# Antibody Fv edits against a putative bacterial endonuclease

The target is a putative bacterial endonuclease, or possibly one domain of it: MNATFYILYSNDADKYYIGHTTEPIKERLRKHLSNHDGFTAKYKDWTIIYTEEYATKELAYQRERQVKAWKSRKKIARFFFYF

The starting Fv, numbered sequentially along its heavy (H:) and light (L:) chains, with target residues left unprefixed: VH: QVQLPESGPRLVKPSETLSLTCSVSGESITAGAASLTWIRQHPGKGLEWIGNIYLFGFTNYSPSLKTRLTISIDTSKNQFYLRLNSATAADTAVYYCAREDGSEPGSPSSLRGMGVWGQGTTVTVSS VL: DIVMTQSPLSLPVTPGEPASISCRSSQSLLDSDGINYLDWYLQKPGQSPQLLIYLASKRASGVPDRFSGSGSGTYFTLKISRVEAEDVGVYYCMQSLEDPDTFGQGTKVEIK

This is the structural model for those sequences.
Amino acid sequence: MNATFYILYSNDADKYYIGHTTEPIKERLRKHLSNHDGFTAKYKDWTIIYTEEYATKELAYQRERQVKAWKSRKKIARFFFYF
Amino acid sequence: QVQLPESGPRLVKPSETLSLTCSVSGESITAGAASLTWIRQHPGKGLEWIGNIYLFGFTNYSPSLKTRLTISIDTSKNQFYLRLNSATAADTAVYYCAREDGSEPGSPSSLRGMGVWGQGTTVTVSS
Amino acid sequence: DIVMTQSPLSLPVTPGEPASISCRSSQSLLDSDGINYLDWYLQKPGQSPQLLIYLASKRASGVPDRFSGSGSGTYFTLKISRVEAEDVGVYYCMQSLEDPDTFGQGTKVEIK
Repeated sequence: MNATFYILYSNDADKYYIGHTTEPIKERLRKHLSNHDGFTAKYKDWTIIYTEEYATKELAYQRERQVKAWKSRKKIARFFFYF
Repeated sequence: QVQLPESGPRLVKPSETLSLTCSVSGESITAGAASLTWIRQHPGKGLEWIGNIYLFGFTNYSPSLKTRLTISIDTSKNQFYLRLNSATAADTAVYYCAREDGSEPGSPSSLRGMGVWGQGTTVTVSS
Repeated sequence: DIVMTQSPLSLPVTPGEPASISCRSSQSLLDSDGINYLDWYLQKPGQSPQLLIYLASKRASGVPDRFSGSGSGTYFTLKISRVEAEDVGVYYCMQSLEDPDTFGQGTKVEIK
């Protein structure tokens, strides 16, 4: 069973969101855009900027934890936001 | 051969906005790029990083300039821009644009340094 | 801000002899990915800077093999095995680990 590590970006917020899902990524994005209580709820221009596919949910979650632990906007930018 | 000429007014009056354009010739401005960067060099001094811009307009600014600084890009014109509001004499410098060469997204060694530089343009802020 | 300190600030050289420039950072440039985010640039008289070495030890395209970079953490060295006349100029180290990117003060290399 497959899972996706993903990054969203909002130009309006100038913020990124890091997550994982076992759902199709477009369905997961739709839920982010409709969720009024979550981190992404304040802005409607979130888009998927990066994905990685993993064989299991645990592997995708492990990648999410790894990348969140960077706590560095610069490292996120230079690894995932290049042209 | 790629080139990154800088352009804009050479003389700026105090309190006015310093505006520069970096144009690319020879290829797309984003070809091989991880980011696009502005650097300046005050007369007789070393190099100072000003800020950069990544894909989707993701920008980073020097904290000392952040409140006055905007960096933007227009890929359809093959240009990126520096706007520094409320100029003072302390902003007198040679301004360079540079391209930080990129690697694959998510790779541990994604940066390859600023491999392409413009020729520099001197901006004087004076009455 | 990470402070970058170069030594020496002035380095008179004789062509054909080796030269060495050191760069020290106020905090480690070795990230959790095992990479040192340290680059070296040369600014020849009247020219824009040019990249010599990236990620502490990797030569940029077209840079002669007489240039080498080494070091890790907080201490880095640029070496020129045999200085040539075209090597004159100001050498800068730069860290790109954390914003703002910061340069050393520069080392002026000139023929004595």

All structures and binding outcomes here are computed predictions, not measurements.

## H:G106D

The first candidate, H:G106D in CDR-H3, gives a large predicted loss against the starting design, our initial reference. H:Gly106 makes a main-chain hydrogen bond with Phe79, whereas the aspartate leaves the complex without a reliable pose. A carboxylate may be poorly accommodated beside this aromatic stretch of the target. The glycine stays.

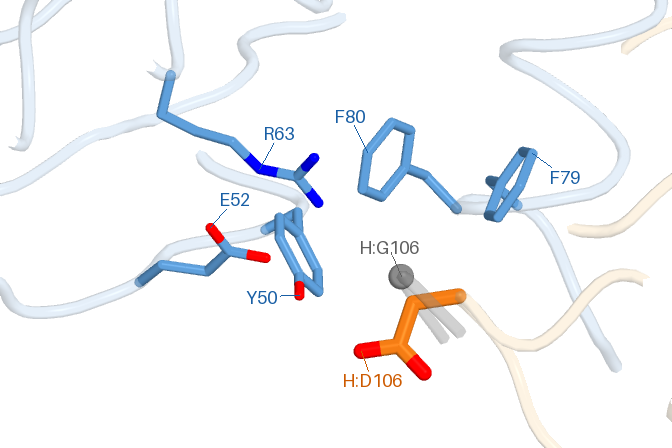
H:G106D near Arg63, Phe79 and Phe80, with the old side chain in gray, the new one in orange and target residues in blue. These views use one predicted model apiece and draw its polar contacts as dashes; the description keeps to bonds found in a majority of the models.

## L:Y37T

L:Y37T in CDR-L1 is predicted to weaken binding and is dropped. The tyrosine lies against Arg78, which threonine only grazes. Across the interface, H:Tyr54, H:Leu55 and H:Phe58 each lose an interaction with Phe81, so the cost may arise well away from the edit.

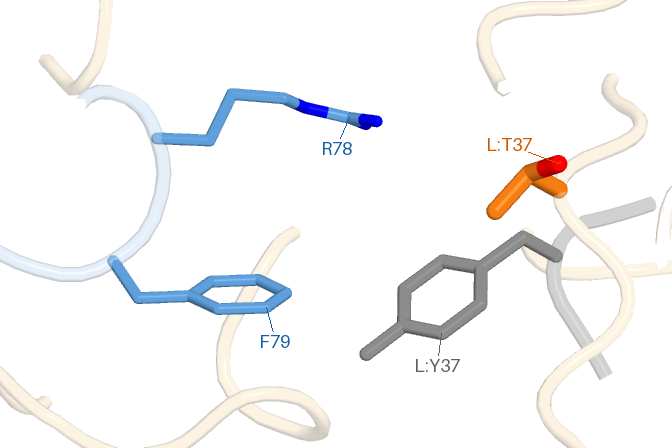
L:Y37T with Arg78 and Phe79 of the target.

## H:S107I

H:S107I in CDR-H3 is predicted to be neutral. The serine just brushes Phe79, and isoleucine finds no lasting partner, although H:Leu111 and L:Tyr37 now reach that ring. The added hydrophobic bulk seems to have nothing to cover, and the reference is unchanged.

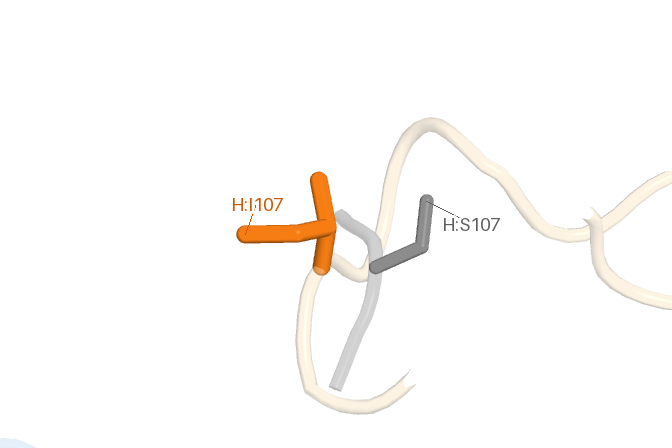
H:S107I, with no target residue near enough to draw.

## H:F58Y

With H:F58Y in CDR-H2, predicted affinity falls. The phenylalanine nestles among Tyr9, Tyr16, Arg73, Ala77 and Phe81, where strand meets helix. Tyrosine hydrogen-bonds to Arg73 and still touches Ala77, but gives up all three aromatic partners. H:Tyr54 and H:Leu55 also loosen their hold on Phe81. Despite new CDR-H3 contacts, the hydroxyl appears to cost more in fit than it returns, so phenylalanine remains.

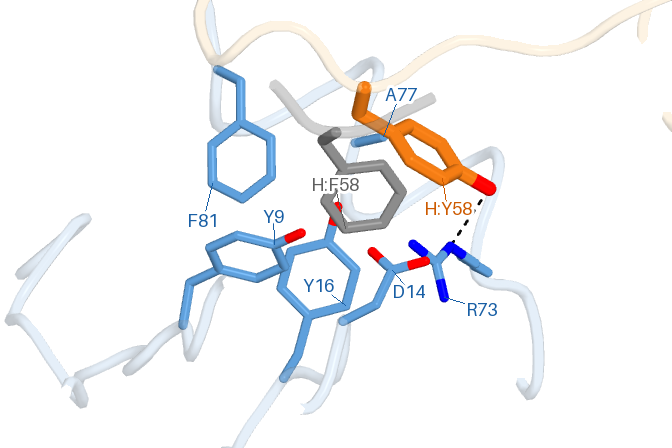
H:F58Y among Tyr9, Tyr16, Arg73, Ala77 and Phe81.

## L:Y37P

L:Y37P leaves predicted affinity about the same and is not adopted. Like threonine, proline hardly reaches Arg78, but here the pose shifts. Phe81 trades interactions with H:Tyr54 and H:Leu55 for contacts with H:Ala34 and H:Leu111. The rearrangement may compensate; in any case, losing the ring alone cannot explain the threonine result.

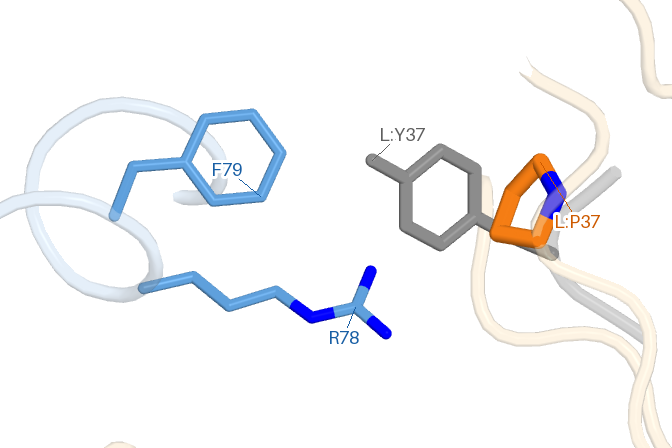
L:Y37P beside Arg78 and Phe79.

## H:L55R

H:L55R in CDR-H2 brings a large predicted gain and becomes the reference. Arginine does what leucine did, bonding main chain to main chain with Phe81 and lying against Phe81, Tyr82 and Phe83. Elsewhere, the H:Tyr54 contact with Arg78 and the H:Gly106 bond to Phe79 disappear.

These contacts do not explain the gain. Arginine's aliphatic stem can stand in for leucine, and its positive tip could suit the aromatic rings or the nearby chain terminus, but that is conjecture.

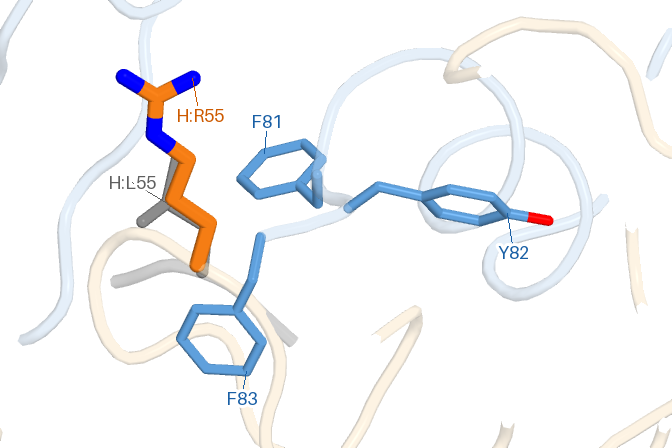
H:L55R alongside Phe81, Tyr82 and Phe83.

## L:D101H

Predicted affinity is far lower with L:D101H in CDR-L3. The aspartate forms a salt bridge with Lys74, while histidine has no stable target contact. H:Thr59 and H:Asn60 also lose their hydrogen bonds to Arg73, and a new bridge from H:Glu100 to Arg78 does not make up the difference. The charge pair probably helps position the whole helix, and the aspartate is kept.

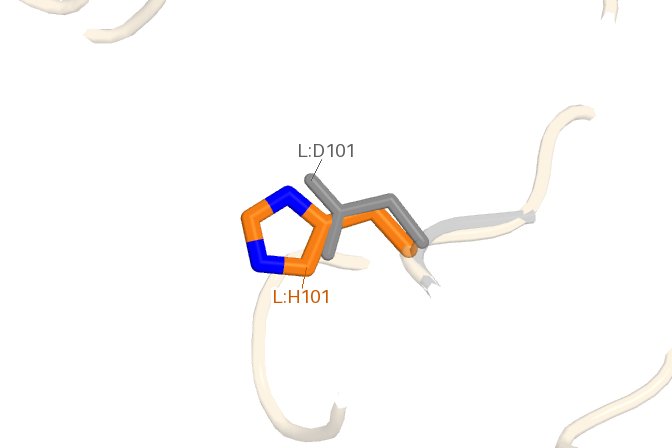
L:D101H, with the old binder superposed on the new pose and no target residue close enough to show.

## H:Y54D

H:Y54D in CDR-H2 is predicted to be strongly deleterious and is discarded. The tyrosine rests on Ala77 and Phe81; with aspartate, no dependable pose emerges. A short, charged side chain is presumably a poor substitute for a ring on this nonpolar surface.

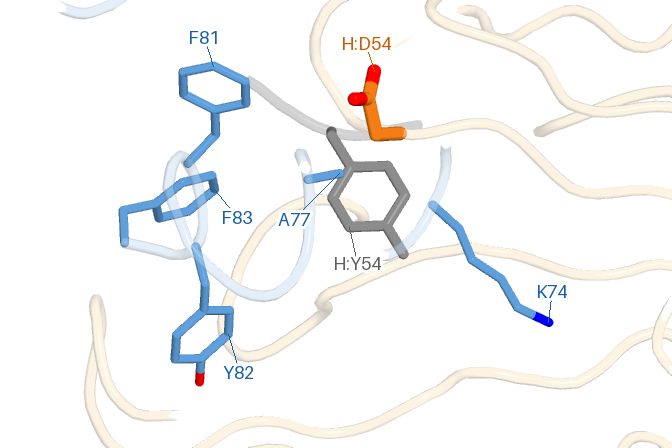
H:Y54D with Lys74, Ala77 and Phe81 to Phe83.

## H:G106V

H:G106V is predicted to strengthen binding and joins H:L55R in the reference. By now the glycine only skims Arg78 and Phe79. Valine settles against Tyr82, taking over from H:Ala34 and H:Pro105, and H:Glu100 gains a salt bridge with Arg78. The position evidently has room for a side chain, so the earlier aspartate's problem was more likely polarity than size, though it was tested on a different background.

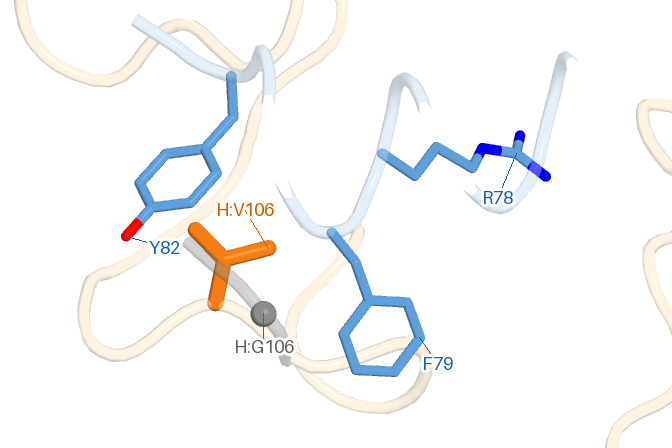
H:G106V next to Arg78, Phe79 and Tyr82.

## H:Y54I

The candidate carrying H:Y54I shows a large predicted loss. In the current reference the tyrosine spans Ala77, Arg78 and Phe81, and isoleucine yields no trustworthy pose. Hydrophobicity alone seems insufficient: a branched side chain lacks the ring's reach and flat face. Tyrosine stays.

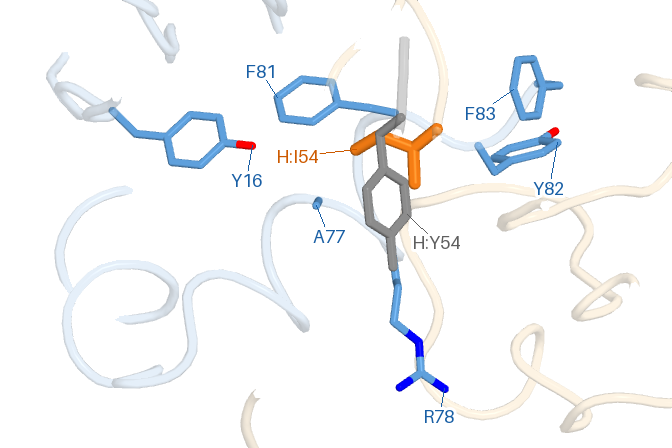
H:Y54I near Tyr16, Ala77, Arg78 and Phe81.

## H:F56P

Predicted affinity falls sharply with H:F56P in CDR-H2, which is not retained. Phenylalanine contacts Ile49 and Phe81. Proline keeps both and adds Tyr9, while H:Arg55 gains a hydrogen bond to the Ile49 backbone. The contacts therefore offer no explanation. Proline may strain the loop, or cover the same partners less fully than an aromatic ring.

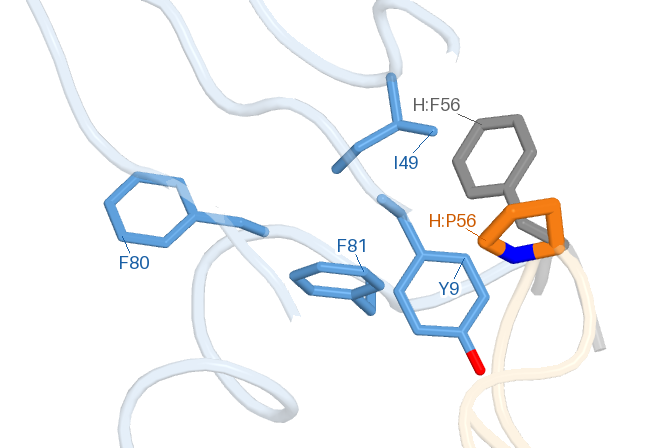
H:F56P with Tyr9, Ile49, Phe80 and Phe81.

## H:F58V, H:V106S and H:L111I

Together, H:F58V in CDR-H2 and H:V106S and H:L111I in CDR-H3 are predicted to weaken binding greatly. H:Val58 retains Tyr9 and Phe81 but loses Tyr16, Arg73 and Ala77. H:Ser106 cedes Tyr82 to H:Pro105 and only brushes Phe79, while H:Ile111 meets Arg78 as leucine did. Reduced packing at the first two sites is a plausible cause, but their shares cannot be separated. None of the three goes forward.

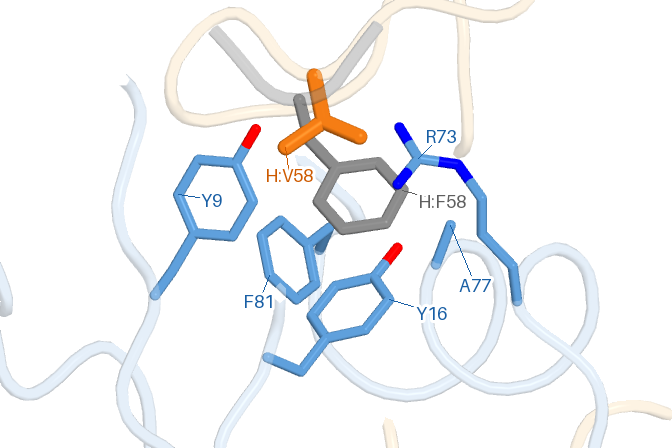
H:F58V amid Tyr9, Tyr16, Arg73, Ala77 and Phe81.

## L:Y37F

L:Y37F makes essentially no difference to predicted affinity. Phenylalanine lies against Arg78 just as tyrosine does, although the salt bridge from L:Asp31 to Lys75 is lost. Both the hydroxyl and that bridge look dispensable here. The reference keeps tyrosine.

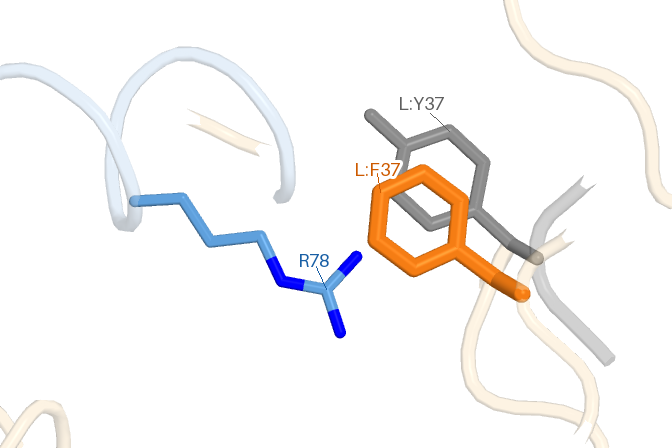
L:Y37F beside Arg78.

## H:G57Y

For H:G57Y in CDR-H2, the prediction is neutral, and the edit is set aside. Glycine and tyrosine alike make only glancing contact with Tyr9 and Asn11, and Tyr82 passes from H:Val106 to H:Pro105. This position seems to lie at the rim, where a ring fits without adding useful packing.

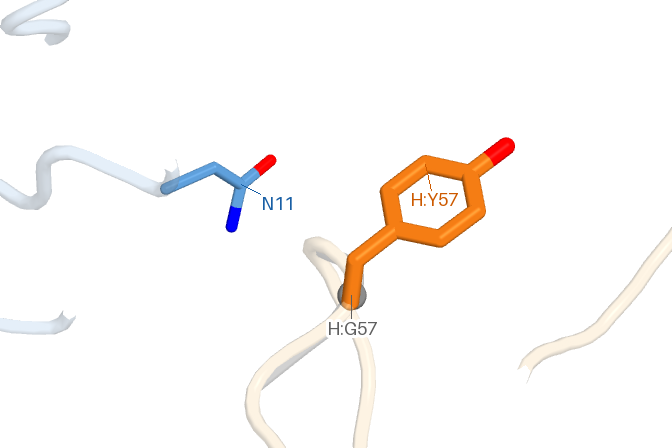
H:G57Y near Asn11.

## H:Y54T

H:Y54T is predicted to be severely deleterious, so the reference stands. The tyrosine's contacts with Ala77, Arg78 and Phe81 again give way to an uncertain pose. Charged, hydrophobic and small polar replacements now all behave alike, which points to the size and shape of the aromatic side chain as what matters.

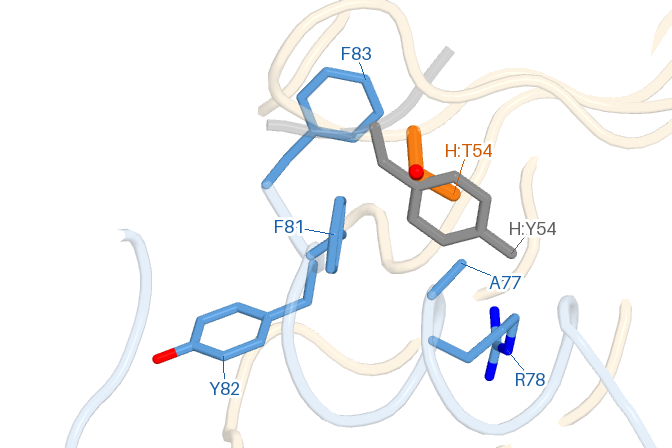
H:Y54T with Ala77, Arg78 and Phe81 to Phe83.

## H:L111G

Predicted affinity holds level with H:L111G, which is not carried forward. Leucine leans on Arg78, and glycine makes no persistent contact. CDR-H3 redistributes its contacts: H:Pro108 moves from Phe79 to Tyr82, replacing H:Val106, and H:Ser109 takes up Phe79. The loop may be adaptable enough to absorb the missing side chain.

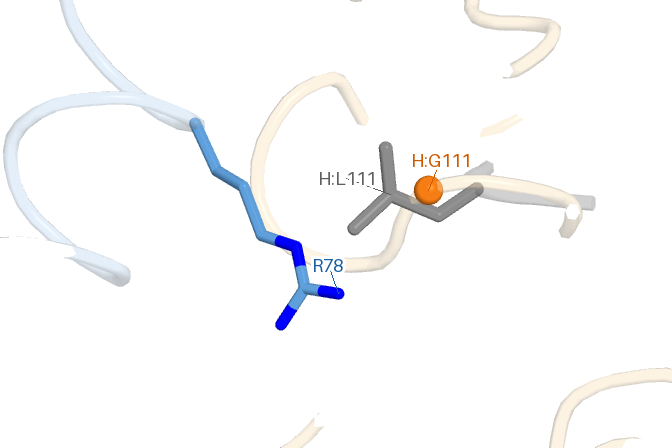
H:L111G next to Arg78.

## H:F58D

With H:F58D, predicted affinity is much lower and the edit is rejected. Phenylalanine fills the pocket formed by Tyr9, Tyr16, Arg73, Ala77 and Phe81, but aspartate produces no convincing pose. Although Arg73 offers a possible charge partner, the site appears chiefly to need a nonpolar ring, consistent with the tyrosine and valine candidates.

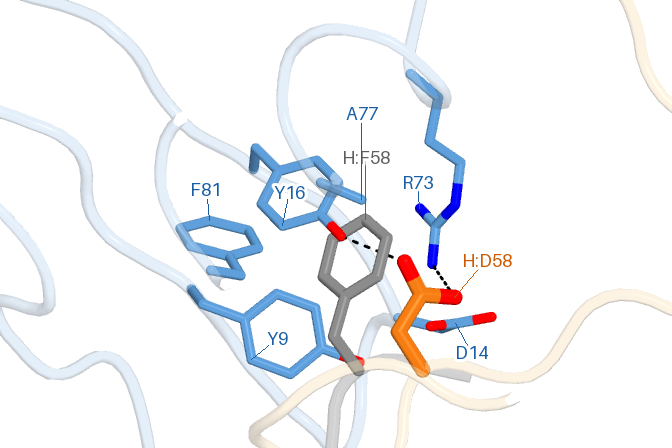
H:F58D near Tyr9, Asp14, Tyr16, Arg73, Ala77 and Phe81.

## H:A34V, H:G57A and H:E104Y

The combination of H:A34V, H:G57A and H:E104Y, one in each heavy-chain CDR, is predicted to be beneficial and becomes the reference. H:Ala34 had only marginal contact with Tyr82 and Phe83, whereas valine presses against Arg78 and Tyr82. H:Glu104 had no regular partner, and tyrosine reaches Tyr82. H:Ala57, like glycine, merely skirts Tyr9 and Asn11. H:Val106 and H:Leu111 also pick up Phe79. Fuller enclosure of Tyr82 and Phe79 is a reasonable explanation, but no single edit can be credited.

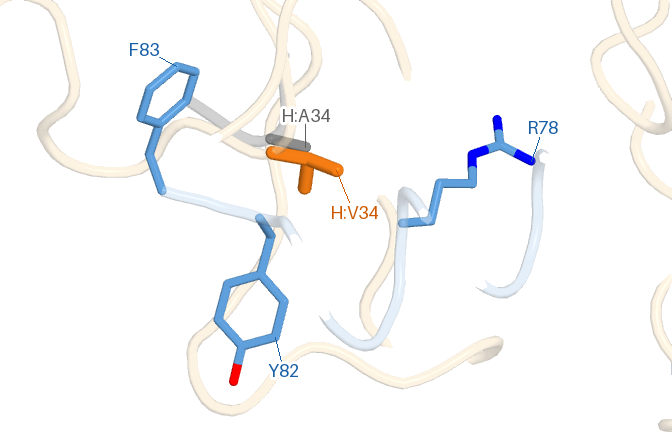
H:A34V with Arg78, Tyr82 and Phe83.

## The final design

The best design carries H:A34V, H:L55R, H:G57A, H:E104Y and H:G106V, with the light chain unchanged. Its modelled interface is confident, and its predicted affinity is far higher than at the start.

Its sequence: VH: QVQLPESGPRLVKPSETLSLTCSVSGESITAGAVSLTWIRQHPGKGLEWIGNIYRFAFTNYSPSLKTRLTISIDTSKNQFYLRLNSATAADTAVYYCAREDGSYPVSPSSLRGMGVWGQGTTVTVSS VL: DIVMTQSPLSLPVTPGEPASISCRSSQSLLDSDGINYLDWYLQKPGQSPQLLIYLASKRASGVPDRFSGSGSGTYFTLKISRVEAEDVGVYYCMQSLEDPDTFGQGTKVEIK

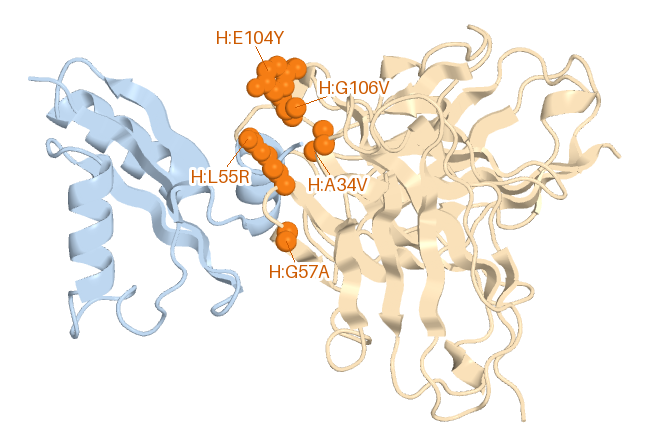
The whole final complex, with the target in pale blue, the binder in pale orange and side chains that differ from the start as orange spheres.

## What this target wants from a binder

The predictions favor a binder that grips both the basic helix from Arg73 to Phe79 and the aromatic tail from Phe81 to Phe83. CDR-H2 carries the core. H:Tyr54 lies across Ala77, Arg78 and Phe81, H:Phe58 fills the pocket between strands and helix, and H:Phe56 covers Ile49 and Phe81. Keep all three rings. At H:55, arginine is much preferred to leucine, with the main-chain bond to Phe81 preserved.

Around Tyr82 and Phe79, the models favor nonpolar or aromatic packing: valine at H:106 and, on joint evidence only, valine at H:34 and tyrosine at H:104. The helix calls for acidic partners, most clearly L:Asp101 for Lys74. L:Asp99, L:Asp33 and H:Glu100 also pair with Lys74, Lys75 and Arg78, respectively, though none was tested by an edit.

The predictions argue against aspartate at H:54, H:58 or H:106, smaller side chains at H:54, an added hydroxyl at H:58, proline at H:56 and loss of the charge at L:101. H:57, H:107 and H:111 tolerate the single edits tried, without predicted benefit, while L:37 accepts phenylalanine or proline but is predicted to bind less well with threonine.